Engineer: Which surface does this nanobody cover? Its target is a BrnT family toxin from the Terrabacteria group.

Target sequence: MVYTDIQQWRCLVYIESLEIDDHILDKIETKHGITFEEVEEACLSDRRHIRRSREGLYKLFSQTAAGRYVLVVLVYLGSGNWKVVTAREMTDMERRLYSKATGGE

Starting nanobody: EVQLVESGGGLVQPGGSLRLSCAASGYTISGLIVGWYRQAPGKGREFVAAISYDGDTNYADSVKGRFTISRDNSKNTVYLQMNSLRAEDTAVYYCAAEDQFDPDKRYWGQGTQVTVSS

This is the structural model for those sequences.
Amino acid sequence: MVYTDIQQWRCLVYIESLEIDDHILDKIETKHGITFEEVEEACLSDRRHIRRSREGLYKLFSQTAAGRYVLVVLVYLGSGNWKVVTAREMTDMERRLYSKATGGE
Amino acid sequence: EVQLVESGGGLVQPGGSLRLSCAASGYTISGLIVGWYRQAPGKGREFVAAISYDGDTNYADSVKGRFTISRDNSKNTVYLQMNSLRAEDTAVYYCAAEDQFDPDKRYWGQGTQVTVSS
């Protein structure tokens, strides 16, 4: 595990499992071109940054194994179990903020 | 519906300062990623600075150390403090905001002119 200035972000989230409804999976593949395998890669990546949102949602900024910059939106179900709400590629502003946070990219 | 109104542009001497404001309506700015872009005559629009919904920032190399982006949630406004202005900072400055969850919900202001000239 790679330590960064934002260590608290990675230490706040423990992921045992990911759930995704079939219609959400279809949407992310059709609309955003992101597979569930890419979502799993992003969520387990050492380069992930996780931030809590206002409505109990979490935003996970990360890269896939191939280096795609993605945002995965999650809701916590308890006991390390999470549900994927959506996933998409990062926007220009998100990439710029994410790269700063990961220490140089 | 989010609307953005920029203000604070004007004519200033080299070495001077201006503070740009981007006031949002129709949504609380706390849920938005907000950035500033600028466009000089005959050039493409370029990134200047961004601030996340939770306060992280990044800057273009050309403005680091001179410009500061900040947010004031009580006024639903994002600011760009521009110090040590140079002639090459002359441009129309645009505020951009996007929803943290839906990238199709992206908004632009009308722009405010900044002119640095003696």
């Amino acid at each position: 595990m790679v330590y960064t200035d934002i260590q608290q972000w990675r230490c706040l989230v423990y992921i045992e499992s990911l759930e995704i409804d079939d219609h959400i999976l279809d949407k992310i593949e059709t609309k955003h071109g992101i597979t569930f395998e890419e979502v799993e890669e992003a969520c387990l990546s050492d380069r992930r940054h996780i931030r809590r949102s206002r409505e109990g949602l979490y935003k996970l900024f990360s890269q896939t194994a191939a280096g795609r910059y993605v945002l995965v939106v999650l809701v916590y179900l308890g006991s390390g179990n999470w549900k994927v709400v959506t996933a998409r590629e990062m926007t220009d502003m998100e990439r710029r903020l994410y790269s700063k946070a990961t220490g140089g990219e | 519906e989010v609307q953005l109104v920029e203000s604070g542009g004007g004519l200033v001497q080299p070495g001077g300062s201006l503070r740009l404001s981007c006031a949002a309506s129709g949504y609380t700015i706390s849920g938005l990623i907000v950035g500033w872009y600028r466009q000089a005559p005959g050039k493409g629009r370029e990134f200047v600075a961004a601030i996340s919904y939770d306060g992280d920032t990044n800057y273009a190399d050309s403005v680091k150390g001179r410009f500061t982006i900040s947010r004031d949630n009580s006024k639903n406004t994002v600011y760009l403090q521009m110090n040590s202005l140079r002639a090459e900072d002359t441009a129309v400055y645009y505020c951009a905001a996007e929803d943290q969850f839906d990238p199709d919900k992206r908004y632009w202001g009308q722009g405010t002119q900044v002119t640095v000239s003696s």

Analyst: It covers a helical stretch of the target from Asp92 to Lys100 and neighbouring strands bearing Arg51, Lys59 and Arg88. CDR1 and the framework meet the helix, while CDR2 and CDR3 reach both regions. Numbering is sequential along each chain and follows no antibody scheme. All structures and outcomes here are computed, not measured, with each change judged by how a model scores the predicted interface.

Engineer: What does N58V do in CDR2?

Analyst: It is expected to enhance affinity greatly. The binder's Asn58 hydrogen-bonds to the backbone of target Arg96 and rests against Lys100. Valine gives up that bond and lies against the target's Arg96, Leu97 and Lys100. Leucine and the long hydrocarbon stems of arginine and lysine offer a greasy surface, which probably suits valine better. Binder Ala50 and Gln100 lose their packing with target Leu97 and Lys59, respectively, but this mutant becomes the incumbent, the design that further replacements build on.

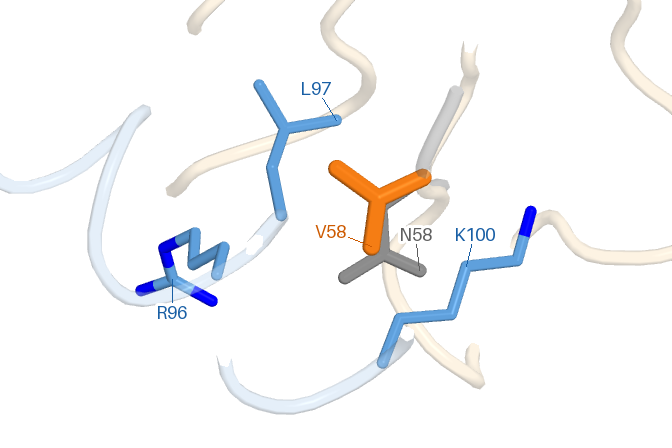
N58V is shown with the old side chain in gray, the new one in orange, and target Arg96, Leu97 and Lys100 in blue. Only one of the repeated predictions is pictured each time, with dashes for its possible hydrogen bonds; the discussion ignores those that don't recur across predictions.

Engineer: How about S52D, in the same loop?

Analyst: The score is about level, so serine stays. Binder Ser52 only grazes target Leu97, whereas aspartate forms a salt bridge with target Arg51. That arginine already pairs with the binder's Asp54 and Asp56, so another acid may add little.

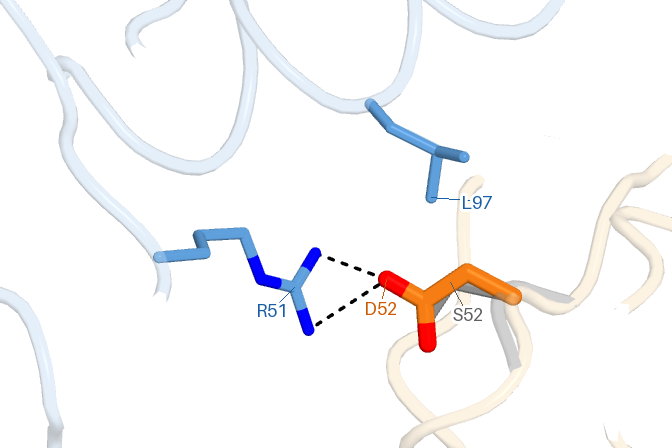
S52D appears beside target Arg51 and Leu97.

Engineer: What happens with I33L, D54Y and E98N together, one in each CDR?

Analyst: The predicted effect is strongly negative, and none is kept. Binder Leu33 retains contact with target Met93 and Glu94 and adds Leu97. Binder Tyr54 trades the salt bridge to target Arg51 for packing against Arg51 and Lys59, and hydrogen-bonds to that lysine as binder Tyr53 stops doing so. Binder Asn98 loses the hydrogen bond to target Thr91 and hardly reaches Thr91 or Met93. The lost polar contacts may be responsible, but no single replacement can be blamed.

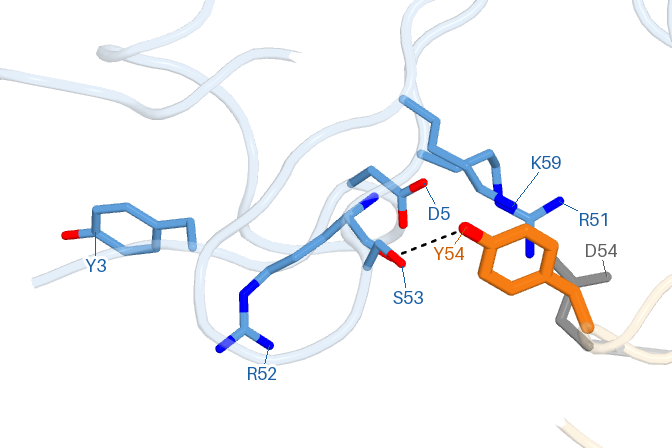
D54Y is drawn with nearby target residues, including Arg51, Ser53 and Lys59.

Engineer: And Q100F in CDR3?

Analyst: This mutant is inferior by the score and is dropped. The binder's Gln100 hydrogen-bonds to target Lys59. Phenylalanine keeps the backbone bond to target Arg88 and settles against Lys59, Leu71 and Val73, but loses the side-chain bond. Next door, binder Phe101 loses its contact with Lys59 and its own backbone bond to Arg88. The added ring seems to disturb more than it contributes.

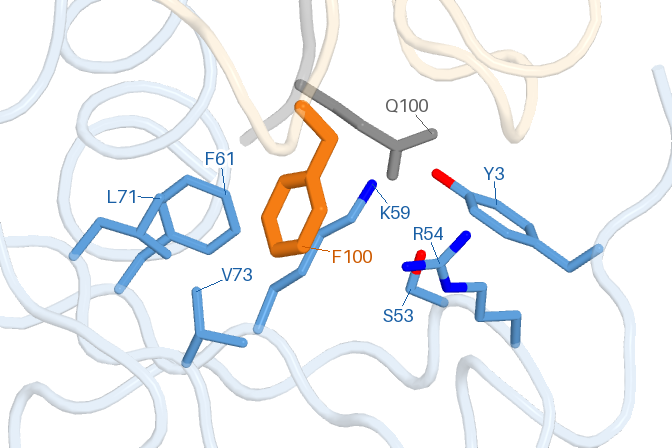
Q100F sits among target residues including Lys59, Leu71 and Val73.

Engineer: Back in CDR2, how does D56H fare?

Analyst: It is expected to reduce affinity sharply, so the incumbent stands. The binder's Asp56 forms a salt bridge with target Arg51, while histidine merely brushes target Leu97. Hydrogen bonds from binder Tyr53 to target Lys59 and from the backbone of binder Phe101 to target Arg88 also disappear. Removing negative charge beside the arginine is a plausible cause.

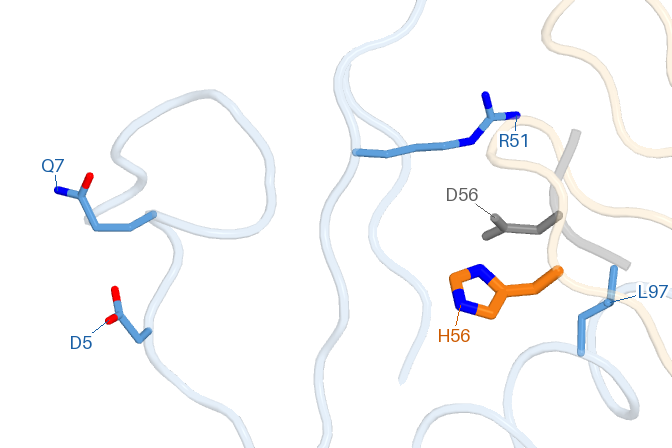
D56H is shown with target residues including Arg51 and Leu97.

Engineer: What about D56E at that position?

Analyst: The predicted effect is neutral, and aspartate remains. The longer glutamate makes only glancing contact with target Arg51 and Leu97, so the salt bridge goes here too, without an evident cost. Set beside histidine, this suggests that a negative charge in the vicinity matters more than the exact pairing.

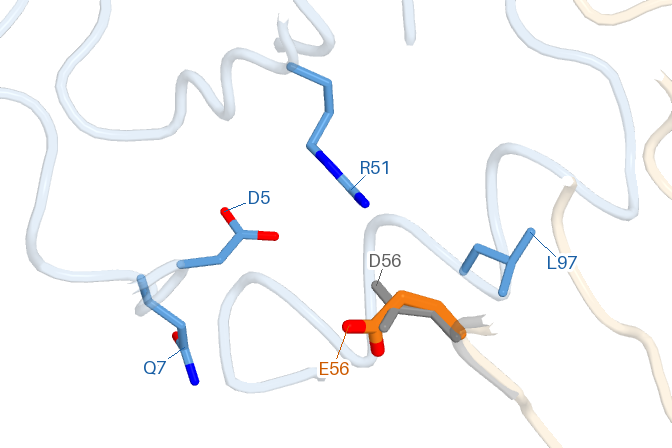
D56E appears with its target neighbours, among them Arg51 and Leu97.

Engineer: What comes of combining S52M and D54R in CDR2 with D99Y in CDR3?

Analyst: The mutant is far inferior by the score and is discarded. In the incumbent, Asp54 pairs with target Arg51, while the binder's Ser52 and Asp99 lightly touch target Leu97 and Arg88, respectively. The mutant cannot be placed reliably on the target, so its contacts are unknown. An arginine facing Arg51 could be repelled, though the other replacements may contribute.

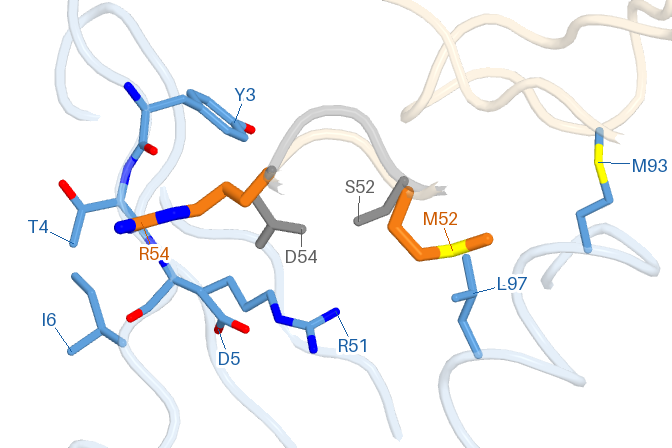
D54R and S52M are laid onto the earlier design's pose, near target Arg51, Met93 and Leu97.

Engineer: How does Y53T in CDR2 compare?

Analyst: Its predicted effect is positive, making this the new incumbent, with N58V retained. The binder's Tyr53 both hydrogen-bonds to target Lys59 and leans against it. Threonine keeps the bond with a much smaller side chain. The ring is apparently dispensable, although the contacts do not explain why removing it helps.

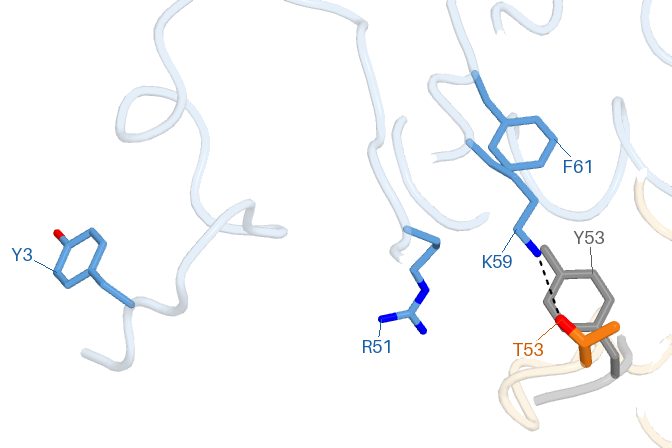
Y53T is drawn with target Tyr3, Arg51, Lys59 and Phe61.

Engineer: And S52D and D54H in CDR2, together with E98H in CDR3?

Analyst: That combination is expected to enhance affinity, and all three replacements join the incumbent. Binder Asp52 only skims target Arg51 and Leu97, where serine in the Y53T design rests on Leu97. Binder His54 exchanges the salt bridge for hydrogen bonds to target Arg51 and Lys59, still lying against the arginine. Binder His98 keeps the hydrogen bond to target Thr91 and shifts packing from Met93 to Glu94, removing an acid that sits close to that glutamate. Relief of repulsion is a reasonable guess, but the credit belongs to the set.

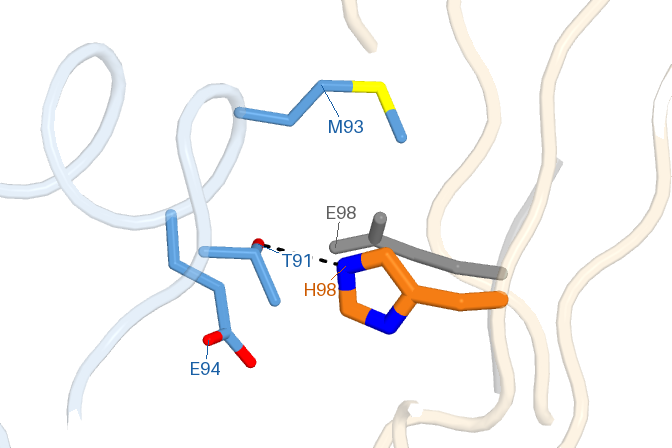
E98H is shown beside target Thr91, Met93 and Glu94.

Engineer: What does D104N do, further along CDR3?

Analyst: Predicted affinity is essentially unchanged, and the incumbent stays. The binder's Asp104 forms a salt bridge with target Lys31, whereas asparagine finds no lasting partner. The bond from binder His54 to target Lys59 also goes. Neither seems essential here, perhaps because water competes well for such polar groups.

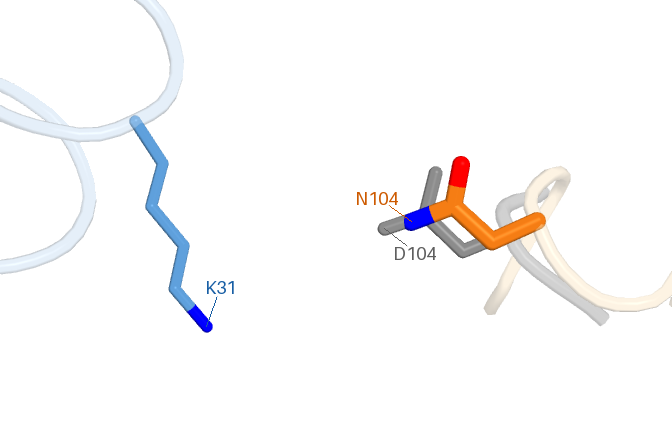
D104N appears with target Lys31.

Engineer: And F101Y, in that same loop?

Analyst: It roughly ties with the incumbent and is not adopted. Either ring lies against the target's Leu57, Lys59 and Val73, with a backbone bond to Arg88. Tyrosine adds hydrogen bonds to target Ser53 and Glu55, but these may only repay the cost of stripping water from its hydroxyl.

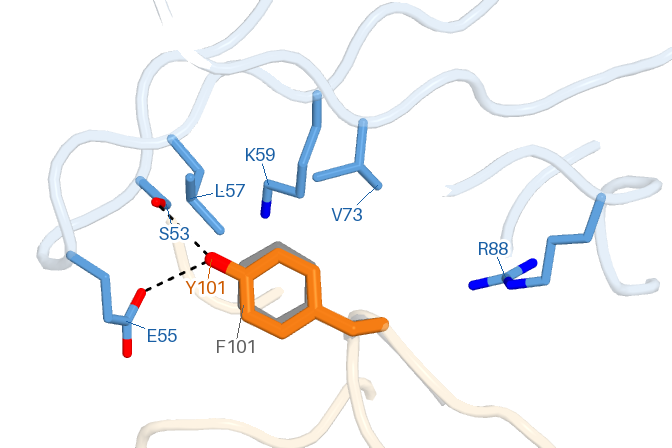
F101Y is surrounded by target Ser53, Glu55, Leu57, Lys59, Val73 and Arg88.

Engineer: What about I33L by itself in CDR1?

Analyst: The score hardly moves, so isoleucine is retained. Both isomers cover target Met93 and Glu94, and binder His98 gains contact with Met93 in the mutant. This tolerance hints that the earlier mutant containing I33L suffers from its other replacements, although the surrounding sequence now differs.

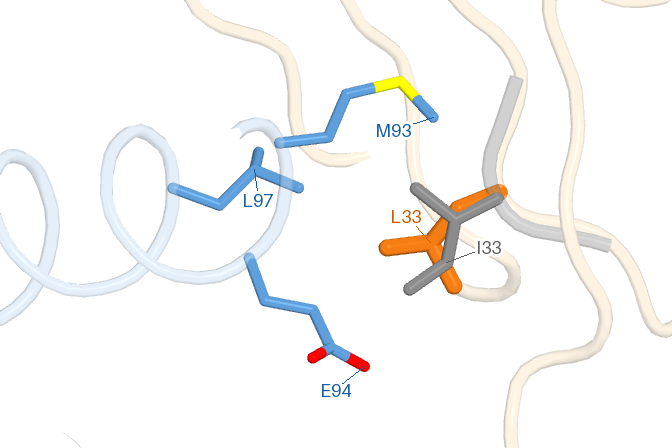
I33L is drawn against target Met93, Glu94 and Leu97.

Engineer: How does D52R in CDR2 turn out?

Analyst: A large reduction in affinity is expected, and aspartate stays. Binder Asp52 lies just within reach of target Arg51 and Leu97, but with arginine the model finds no trustworthy arrangement of the complex. Since serine and aspartate are both tolerated, a long positive side chain may crowd the site or repel Arg51.

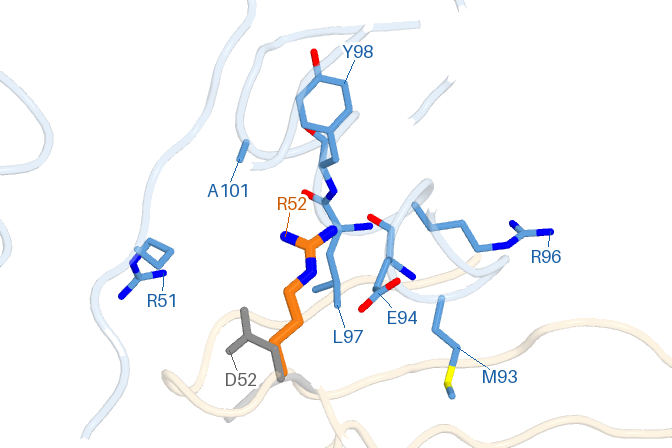
D52R is overlaid on the earlier design's pose, with target residues including Arg51, Met93 and Leu97.

Engineer: What is the effect of G35K in CDR1?

Analyst: It is predicted to be strongly negative, leaving the incumbent in place. The binder's Gly35 has faint contact with target Met93, and the lysine mutant yields no dependable placement to inspect. Glycine has no side chain, so lysine probably forces bulk and charge into a tight space beside the methionine.

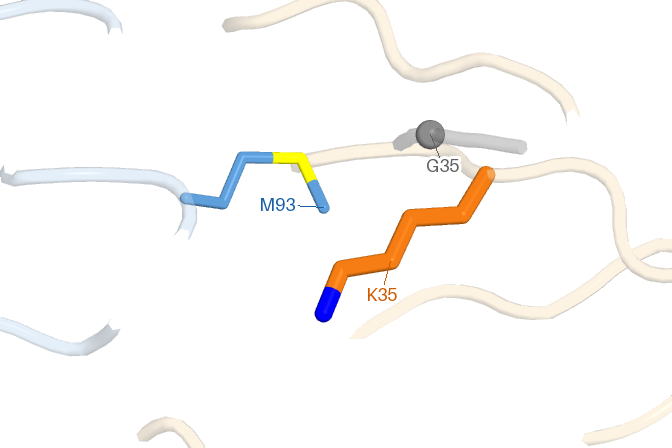
G35K is shown next to target Met93.

Engineer: What about D56Y and V58A in CDR2, plus A96G in CDR3?

Analyst: By the score this mutant is inferior, and it is set aside. Binder Tyr56 swaps the salt bridge for packing against target Arg51 and Ala101. Binder Ala58 still meets target Arg96 and Leu97 but no longer reaches Lys100, while binder position 96 grazes target Met93 either way. The binder's His54 loses its bond to target Lys59, and its Asp52 gains a salt bridge to Arg51, perhaps partly compensating. The individual effects cannot be separated.

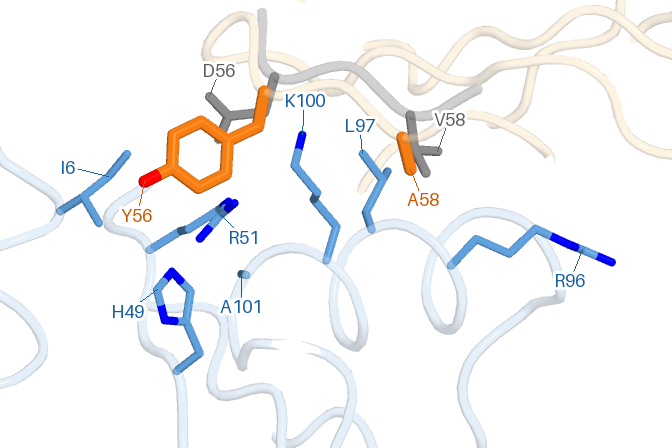
D56Y and V58A appear with target residues including Arg51, Arg96, Leu97, Lys100 and Ala101.

Engineer: And H98F in CDR3?

Analyst: It is expected to reduce affinity, so histidine remains. Phenylalanine preserves the packing against target Thr91 and Glu94 and adds Met93, but cannot hydrogen-bond to Thr91. Glutamate and histidine both make that bond, which suggests it is worth more than extra nonpolar contact.

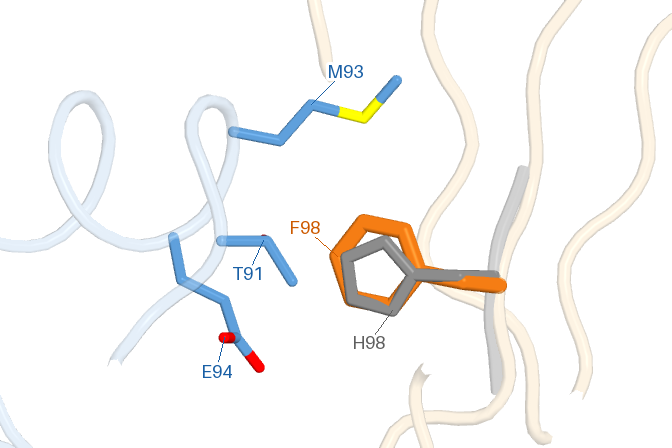
H98F is drawn with target Thr91, Met93 and Glu94.

Engineer: Which design is best overall?

Analyst: The incumbent carrying S52D, Y53T, D54H, N58V and E98H. It is far superior to the starting nanobody by the score, and its interface is predicted with confidence.

Final sequence: EVQLVESGGGLVQPGGSLRLSCAASGYTISGLIVGWYRQAPGKGREFVAAIDTHGDTVYADSVKGRFTISRDNSKNTVYLQMNSLRAEDTAVYYCAAHDQFDPDKRYWGQGTQVTVSS

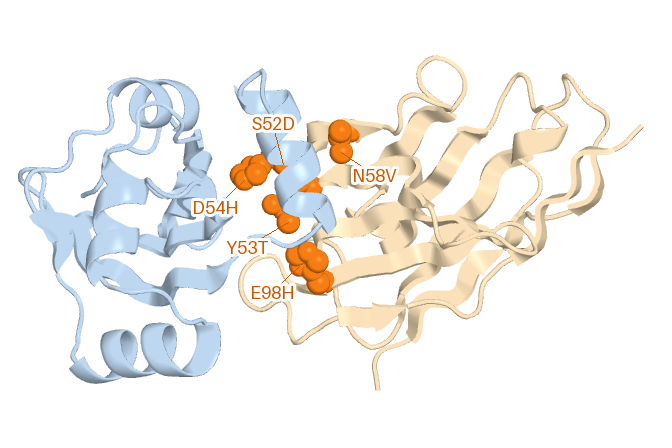
The whole final complex has the target in pale blue and the binder in pale orange, with side chains that differ from the start as orange spheres.

Engineer: So what does this target want from a binder?

Analyst: Along the target's helix, the predictions favor nonpolar cover: valine at binder position 58 against Arg96, Leu97 and Lys100, and isoleucine or leucine at 33 against Met93. Binder position 98 appears to suit a hydrogen-bonding partner for target Thr91, such as histidine. The framework's Tyr37 and Phe47 also contact the helix, though their importance is untested.

Over the strands, they favor an acid at binder position 56 near target Arg51, with the binder's Thr53, His54 and Gln100 offering hydrogen bonds to target Lys59. Phenylalanine or tyrosine serves at binder position 101, over target Leu57 and Val73, while the charge at binder position 104 seems optional.

They disfavor long positive side chains at binder positions 35 and 52, and possibly 54, as well as phenylalanine in place of the hydrogen-bonding residues at 98 and 100. An added salt bridge or hydrogen bond does not by itself ensure higher predicted affinity.